Nanobody design against a DUF6881 domain-containing protein

The target is a DUF6881 domain-containing protein from Actinomycetes.

Target sequence: MRYLRVEWHHDFPEEPVKLYSEIDDEGYELRKVQVFRDERLERADAETETAATGLSEVPIGPVEEIDAQEEFSASTITRAEFEHIWSRAAGPGDEPGPVTR

Starting nanobody sequence: EVQLLESGGGLVQPGGSLRLSCAASGFTFVFSFLSWVRQAPGKGPEWVSGIIGITRSIYYADSVKGRFTISRDNSKNTLYLQMNSLRAEDTAVYYCAKLNLNDIETLKYYRGQGTLVTVSS

Backbone model:
């Protein structure tokens, strides 16, 4: 199990600027938090997603390959760091997808 | 190493349809902006459409919205462009490209060899 923080450097208004991932030993994403330019948080797991936030459909590669790309800054984080942002993105019971709010 | 191989181009009448394919390998697909870029004779390159791997967001140039559909098949590691309602001005060499999101206007990153689409009576 590994935990990543990825900063995504871009000028698109609708795409997230930071992504946090919980990744299994085979490289598949188990949980994700996306932070958008307006500081909104969205999260996803195997059972819950939003219109803009869902789990990767393919394995996440090595952190070094992500970080080597100019538009990304990527690092390994601790489980505690991930759980903190995960809980801050909470609200699944009262925050259905954007269409239903 | 990045490898991109386009196919599916050809001669088609106005109003017709074509489907382009791009076999992709040699990079982490999820952290990529895979795009179609075209270059008409005597013109600079024009970005057409793209998929952002990590968010699965899809974008189109205004000139093709409603007529072209980009998609991907993760099991085949293949990008597609379905082109409907083709017009003479769609005549170009179409390239599959791996871009950075901020580099749409510069088109400086990896490209395949291209596939020619000719829309003519």
């Amino acid at each position: 199990m590994r935990y990543l923080r990825v900063e995504w450097h871009h000028d698109f208004p609708e795409e997230p600027v930071k992504l946090y991932s919980e990744i299994d030993d085979e490289g598949y994403e188990l949980r994700k938090v996306q932070v958008f330019r307006d500081e909104r948080l969205e999260r996803a797991d195997a059972e819950t997603e939003t219109a803009a936030t869902g789990l990767s459909e393919v394995p996440i590669g090595p952190v070094e390959e992500i970080d080597a790309q100019e538009e990304f800054s990527a690092s390994t984080i601790t489980r505690a760091e991930f759980e903190h942002i995960w809980s801050r993105a909470a609200g699944p019971g009262d925050e259905p997808g954007p269409v239903t709010r | 190493e990045v490898q991109l191989l386009e196919s599916g181009g050809g001669l088609v009448q106005p109003g017709g349809s074509l489907r382009l394919s791009c076999a992709a390998s040699g990079f982490t697909f999820v952290f990529s902006f895979l795009s179609w870029v075209r270059q008409a004779p005597g013109k600079g390159p024009e970005w057409v459409s793209g998929i952002i791997g990590i968010t699965r967001s899809i974008y189109y140039a205004d000139s093709v919205k409603g007529r072209f559909t980009i998609s991907r098949d993760n099991s085949k590691n293949t990008l597609y462009l379905q082109m409907n309602s083709l017009r003479a001005e769609d005549t170009a060499v179409y390239y599959c490209a791996k871009l950075n999101l901020n580099d749409i206007e510069t088109l400086k990153y990896y490209r395949g060899q291209g596939t020619l689409v000719t829309v003519s009576s």

All structures and binding effects here are computed predictions that experiments would have to confirm.

Step 1. How is binding affected by the binder edit Phe31Ile?

Result: Very negatively, according to the prediction. The binder's Phe31, in CDR1, rests against target Ile66 and Phe72, and with isoleucine there the complex cannot be modelled reliably. Hydrophobic character alone may not be enough. The starting design remains the parent sequence, meaning the best design so far, on which each step builds.

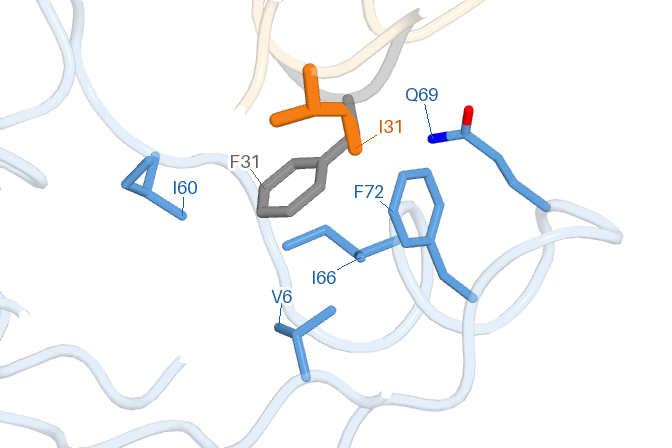
Phe31Ile near target Ile60, Ile66 and Phe72, with the old side chain in gray, the new one in orange and target residues in blue. In every panel, a dashed line is a polar contact in that particular model; the discussion ignores those that don't recur across predictions.

Step 2. Is the Phe31Leu variant a poorer binder than the parent sequence?

Result: Yes, it is predicted to be much poorer. Leucine branches farther from the backbone than isoleucine, yet it also yields no dependable binding arrangement. It may lack the broad face that phenylalanine offers target Ile66 and Phe72. Phe31 stays.

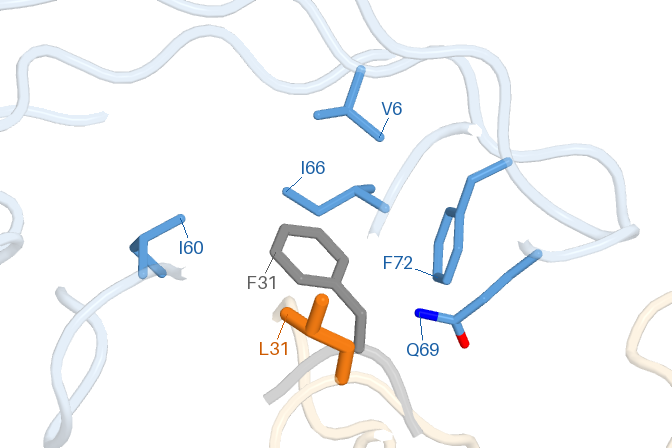
Phe31Leu beside target Val6, Ile66 and Phe72.

Step 3. Should I prioritize Phe31Tyr/Tyr59Val when choosing which binders to make?

Result: No, deprioritize it; predicted binding falls. Binder position 31 stays aromatic, but CDR2 loses Tyr59, which lies against target Phe12 and Glu15 and hydrogen bonds to the latter. The variant's placement is uncertain, and this step cannot separate the two edits. Neither is kept.

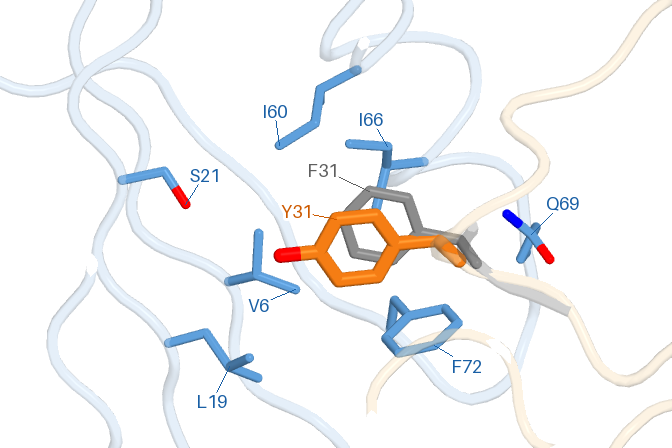
The Phe31Tyr edit among target Val6, Ile66, Gln69 and Phe72.

Step 4. How is binding affected by Phe31Val?

Result: Negatively, with a large predicted loss. No trustworthy complex emerges, but valine is probably too short to reach target Ile66 and Phe72 as the ring does. The parent sequence stands.

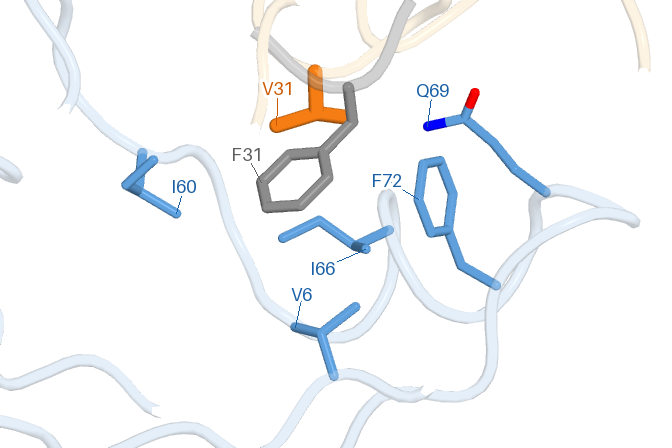
Phe31Val with target Ile60, Ile66 and Phe72.

Step 5. Is the Thr55Phe/Asn102Thr variant a poorer binder than the parent sequence?

Result: Yes, far poorer in the prediction. In the parent sequence, Thr55 of CDR2 touches target Trp8 and Pro16 and hydrogen bonds to Glu15. The binder's Asn102, in CDR3, meets target His10 and bonds to the backbone of His9 and Asp11. The variant cannot be placed with confidence, so the loss of these bonds is only a plausible cause. Both edits are dropped.

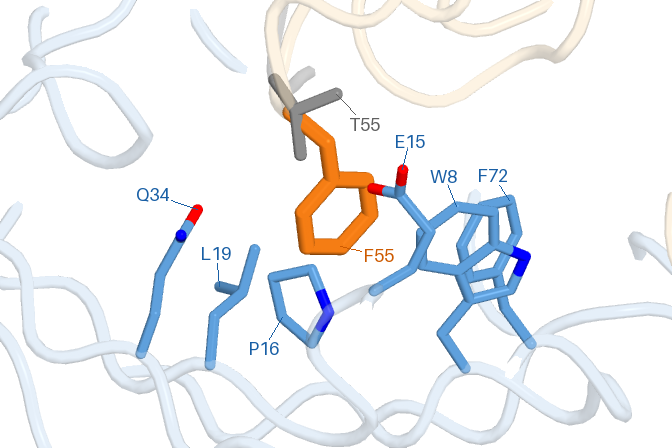
The Thr55Phe edit near target Trp8, Glu15 and Pro16.

Step 6. Should I prioritize Val30His/Tyr59Ile?

Result: No; expected binding falls sharply. A larger, polar ring replaces the binder valine that touches target Val58, while isoleucine cannot supply tyrosine's hydrogen bond to target Glu15. Either could hurt, and the modelled complex is too uncertain to say which. Neither carries forward.

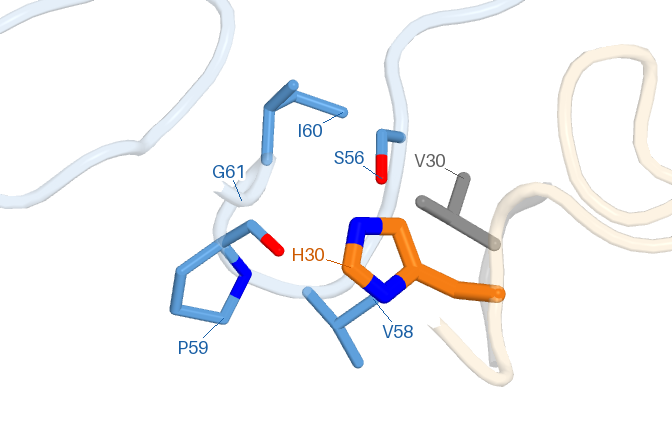
The Val30His edit beside target Val58, Pro59 and Ile60.

Step 7. How is binding affected by Thr28Asn/Asn100Arg?

Result: Positively, the prediction says. In CDR3, Arg100 preserves the contact with target Glu71 and adds a salt bridge to Glu70. In CDR1, Asn28 grazes target Gly61, Glu65, Ile66 and Gln69, whereas threonine has no steady partner. Elsewhere, binder Leu101 gains contact with target Glu15, and binder Asn102 trades its bond to the target's His9 backbone for another to Asp11. A positive charge beside two glutamates is a likely benefit, though neither edit is tested alone. Both enter the parent sequence.

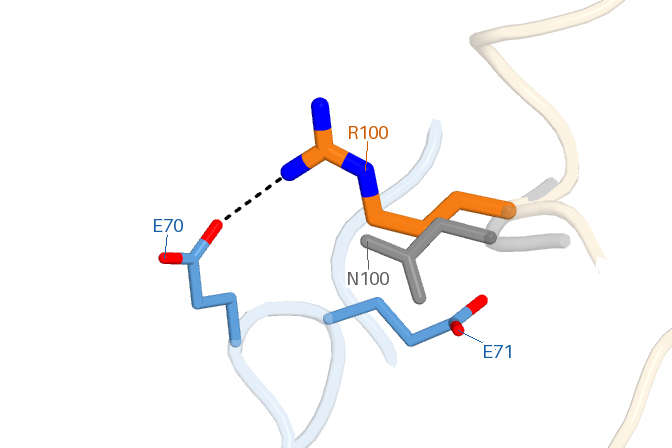
The Asn100Arg edit with target Glu70 and Glu71.

Step 8. Is the Lys98Gln variant a poorer binder than this parent sequence?

Result: Yes, it is computed to be poorer. Lys98 in CDR3 only brushes target Gln69, and glutamine makes no lasting contact. Binder Leu101 also loses touch with target His10, and binder Asn102 loses a hydrogen bond to target Asp11. The lysine may support the loop's shape or complement the acidic target, and it stays.

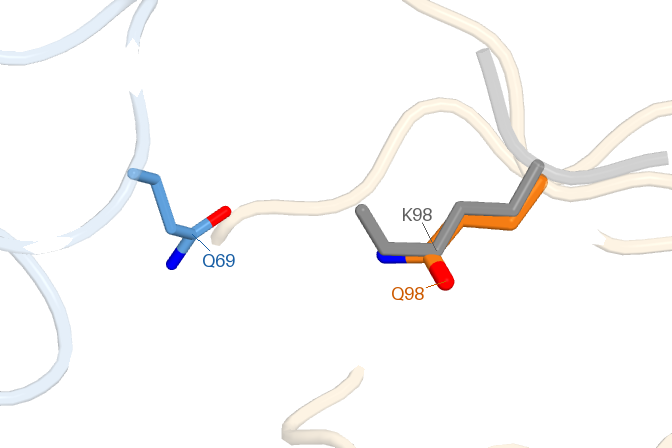
Lys98Gln near target Gln69.

Step 9. Should I put Ile54Val/Thr55Asn high among the binders to make?

Result: No; predicted binding drops steeply. In CDR2, Val54 retains isoleucine's contact with target Leu19 and its backbone hydrogen bond to Lys32, and also touches Trp8. Binder Asn55 still bonds to target Glu15 but loses threonine's contact with Pro16. That packing may matter, although such modest changes do not fully explain so large a loss. The pair is set aside.

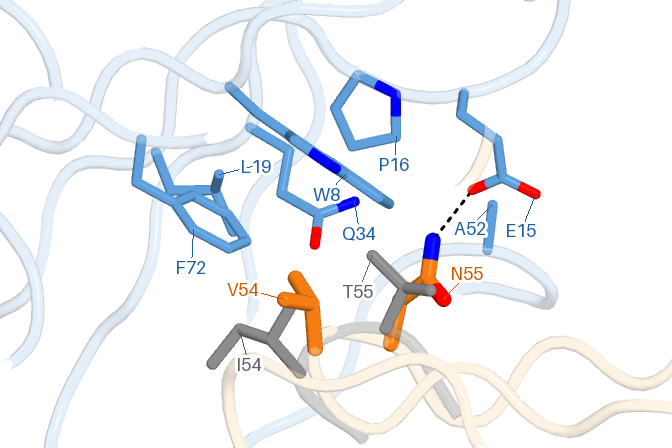
Ile54Val/Thr55Asn among target Trp8, Glu15, Pro16 and Leu19.

Step 10. How is binding affected by Tyr59Thr?

Result: Very negatively, by the computed estimate. Threonine keeps a hydroxyl but probably cannot reach target Glu15 or cover Phe12 as tyrosine does. There is no reliable structure of the variant to confirm this. The binder keeps Tyr59.

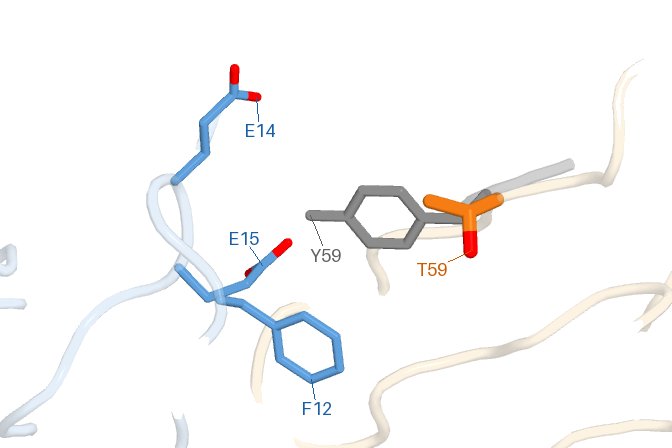
Tyr59Thr with target Phe12, Glu14 and Glu15.

Step 11. Is the Tyr109Gly variant a poorer binder than the parent sequence?

Result: No, it is predicted to be a better binder. Neither residue at this CDR3 position makes steady contact with the target, so contacts do not explain the gain. Glycine might let the loop settle into a more suitable shape. The edit joins the parent sequence.

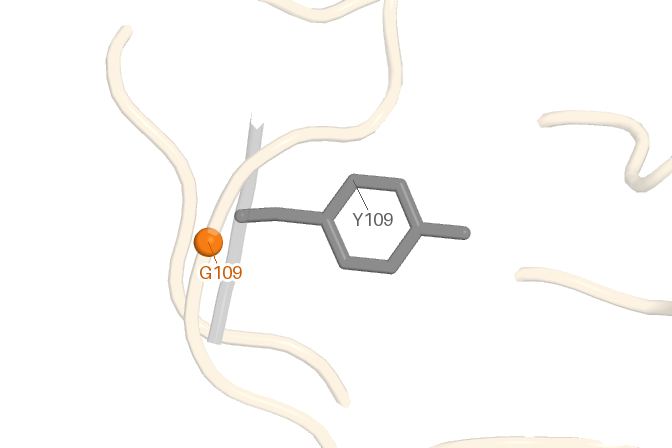
Tyr109Gly, with no target residue close enough to be drawn.

Step 12. Should I prioritize Tyr59Arg?

Result: No, deprioritize it; modelled binding falls. In place of tyrosine's packing and hydrogen bond with target Glu15, arginine forms salt bridges to Glu14 and Glu15 and touches Phe12. Binder Ile54 gains contact with target Phe72, while binder Val30 loses target Val58. The new charge pairs may not repay the cost of shedding water and giving up the aromatic ring. Tyr59 is retained.

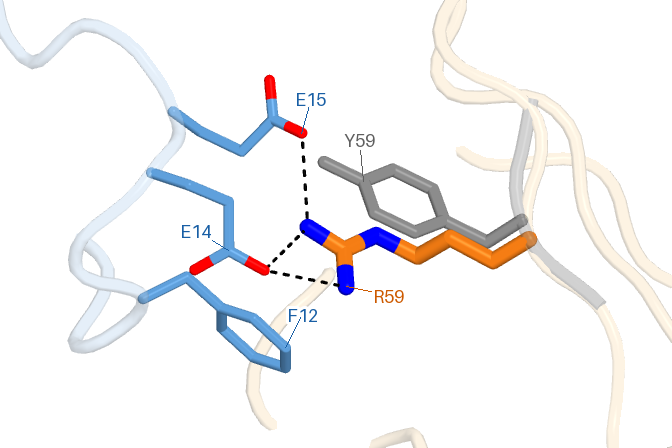
Tyr59Arg beside target Phe12, Glu14 and Glu15.

Step 13. How is binding affected by Tyr59Arg/Asn102Tyr?

Result: Negatively, and the predicted loss is large. Binder Arg59 again pairs with target Glu14 and Glu15. Binder Tyr102 gives up asparagine's contacts with target His10 and Asp11, instead touching Phe12 and bonding to Glu15, and binder Arg100 no longer rests on target Glu71. Since Tyr59Arg alone costs less, Asn102Tyr appears to add to the damage. Neither is adopted.

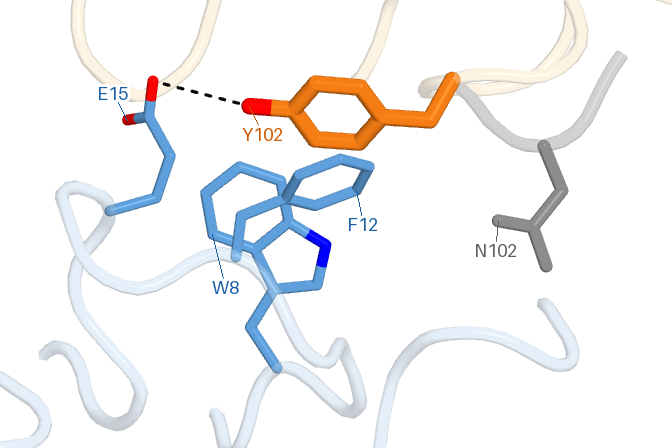
The Asn102Tyr edit near target Trp8, Phe12 and Glu15, with the old binder laid onto the new pose.

Step 14. Is the Asn102Gly variant a poorer binder than the parent sequence?

Result: Yes, it is expected to be poorer. Asparagine sits against target His10 and Asp11 and hydrogen bonds to both the backbone and side chain of Asp11. Glycine keeps none of this, which suggests that these polar contacts help anchor CDR3. Asn102 stays.

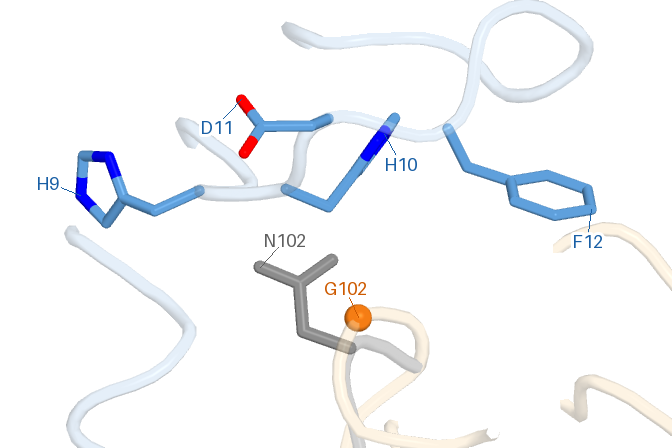
Asn102Gly beside target His9, His10, Asp11 and Phe12.

Step 15. Should I prioritize Val30Ala when choosing what to make?

Result: Yes, prioritize it; predicted binding rises. Valine at this CDR1 position touches target Val58 and Ile60, whereas alanine touches only Ile60. The binder's framework residue Asn74 also loses a hydrogen bond to target Glu57. Lost contacts do not account for a gain, but a smaller side chain may let the loop sit more comfortably. Ala30 becomes part of the parent sequence.

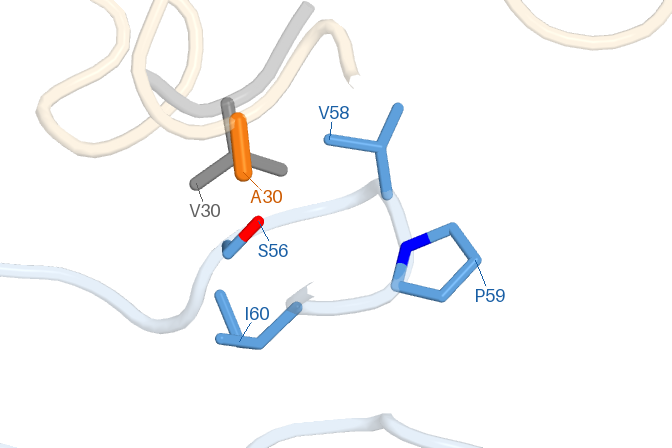
Val30Ala near target Val58, Pro59 and Ile60.

Step 16. How is binding affected by Phe31Leu/Leu101Phe?

Result: Very negatively in the prediction. Binder Phe31 nestles among target Val6, Ile60, Ile66 and Phe72, of which leucine holds only Ile66. In CDR3, Phe101 keeps contact with target Trp8, Phe12 and Glu15 and the backbone bond to Glu71, but loses His10. New contacts from binder Ile54 to target Phe72 and from binder Arg56 to the target's Leu55 backbone do not compensate. Step 2 suggests that Phe31Leu could explain the loss, leaving the effect of Leu101Phe unknown. Both are discarded.

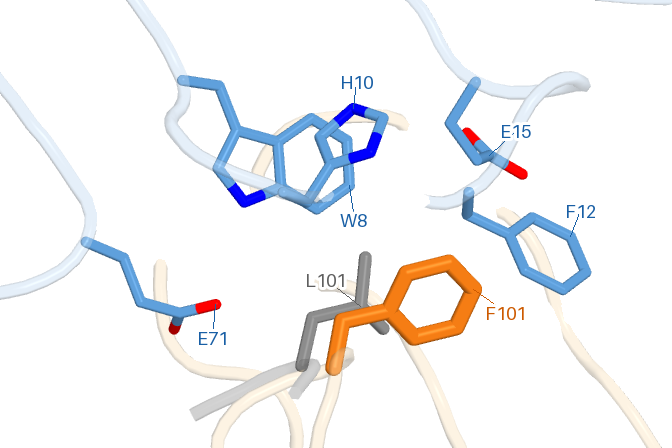
The Leu101Phe edit among target Trp8, His10, Phe12, Glu15 and Glu71.

Step 17. Is the Ile104Val variant a poorer binder than the parent sequence?

Result: No, it is predicted to be roughly equivalent. Both side chains at this CDR3 position lean on target Phe12, so isoleucine's extra carbon seems to add little. The parent sequence keeps Ile104.

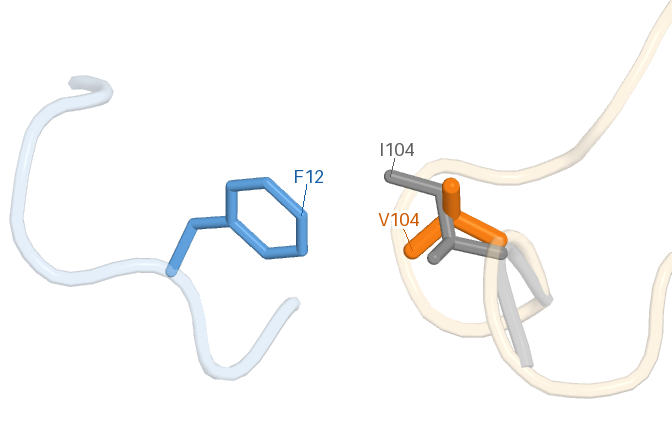
Ile104Val beside target Phe12.

Step 18. Should I prioritize Phe31Lys?

Result: No; computed binding falls a long way. Lysine gives up the ring's packing among target Val6, Ile60, Ile66 and Phe72 and merely skims Ser56, Val58 and Ile60. Contacts also shift around binder Ala30, Ile54 and Asn74. A flexible, charged side chain is probably a poor match for this hydrophobic pocket, and the edit is dropped.

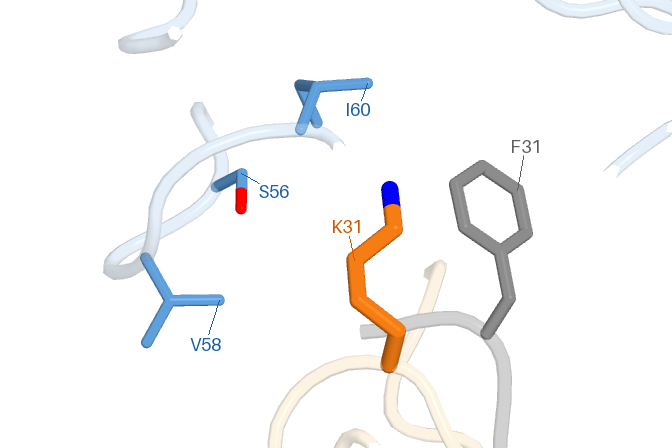
Phe31Lys near target Ser56, Val58 and Ile60, with the old binder laid onto the new pose.

Step 19. How is binding affected by Phe31Tyr alone?

Result: It isn't, really, as far as the prediction can tell. Tyrosine keeps the ring against target Val6, Ile66 and Phe72, loses Ile60, and gains a backbone hydrogen bond to Gln69. Binder Asn28 and Lys98 add bonds to target Glu65 and Gln69, respectively. The pocket seems to accept either ring, which points to Tyr59Val as the liability in step 3, although the parent sequence differs there. With no clear gain, Phe31 stays.

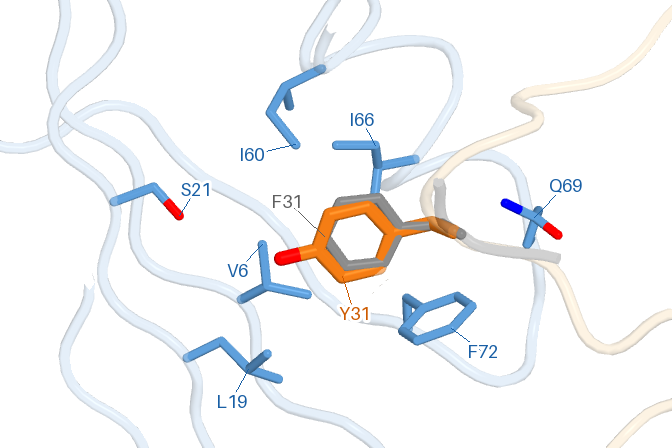
Phe31Tyr among target Val6, Ile60, Ile66, Gln69 and Phe72.

The best design overall carries Thr28Asn/Val30Ala/Asn100Arg/Tyr109Gly. It is predicted to bind far better than the starting design, and its interface is modelled with confidence.

Final sequence: EVQLLESGGGLVQPGGSLRLSCAASGFNFAFSFLSWVRQAPGKGPEWVSGIIGITRSIYYADSVKGRFTISRDNSKNTLYLQMNSLRAEDTAVYYCAKLRLNDIETLKGYRGQGTLVTVSS

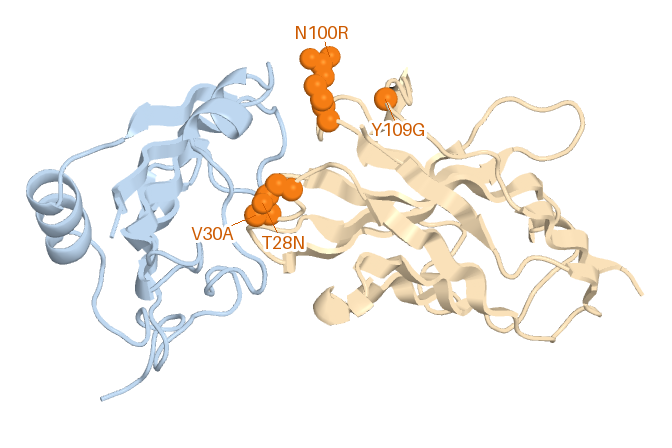
The whole final complex, with the target in pale blue, the binder in pale orange and the side chains that differ from the start as orange spheres.

Against this target, the predictions favor an aromatic ring at binder position 31, either phenylalanine or tyrosine, in the pocket formed by target Val6, Ile60, Ile66 and Phe72. Next door, at position 30, they prefer alanine to valine. In CDR2 they favor Tyr59, which covers target Phe12 and joins binder Thr55 and Ser57 in hydrogen bonding to target Glu15. Binder Ile52 and Ile54 supply hydrophobic contact with target Trp8 and Leu19, and binder Arg56 pairs with target Glu49 and Glu57, though no step isolates these roles.

In CDR3, the favored design sets Leu101 against target Trp8, His10 and Phe12, uses its own Asn102 to hydrogen bond to target Asp11, and pairs Arg100, introduced together with Asn28, with target Glu70. The predictions accept isoleucine or valine at binder position 104, and prefer Lys98 and Gly109 despite little or no direct contact.

They argue against aliphatic residues or lysine at binder position 31, short branched residues or arginine at 59, glycine or tyrosine at 102, and both paired edits that replace Thr55. Extra salt bridges or hydrogen bonds do not ensure better predicted binding, so the safer course is to preserve the aromatic packing and the existing bonds to target Asp11 and Glu15.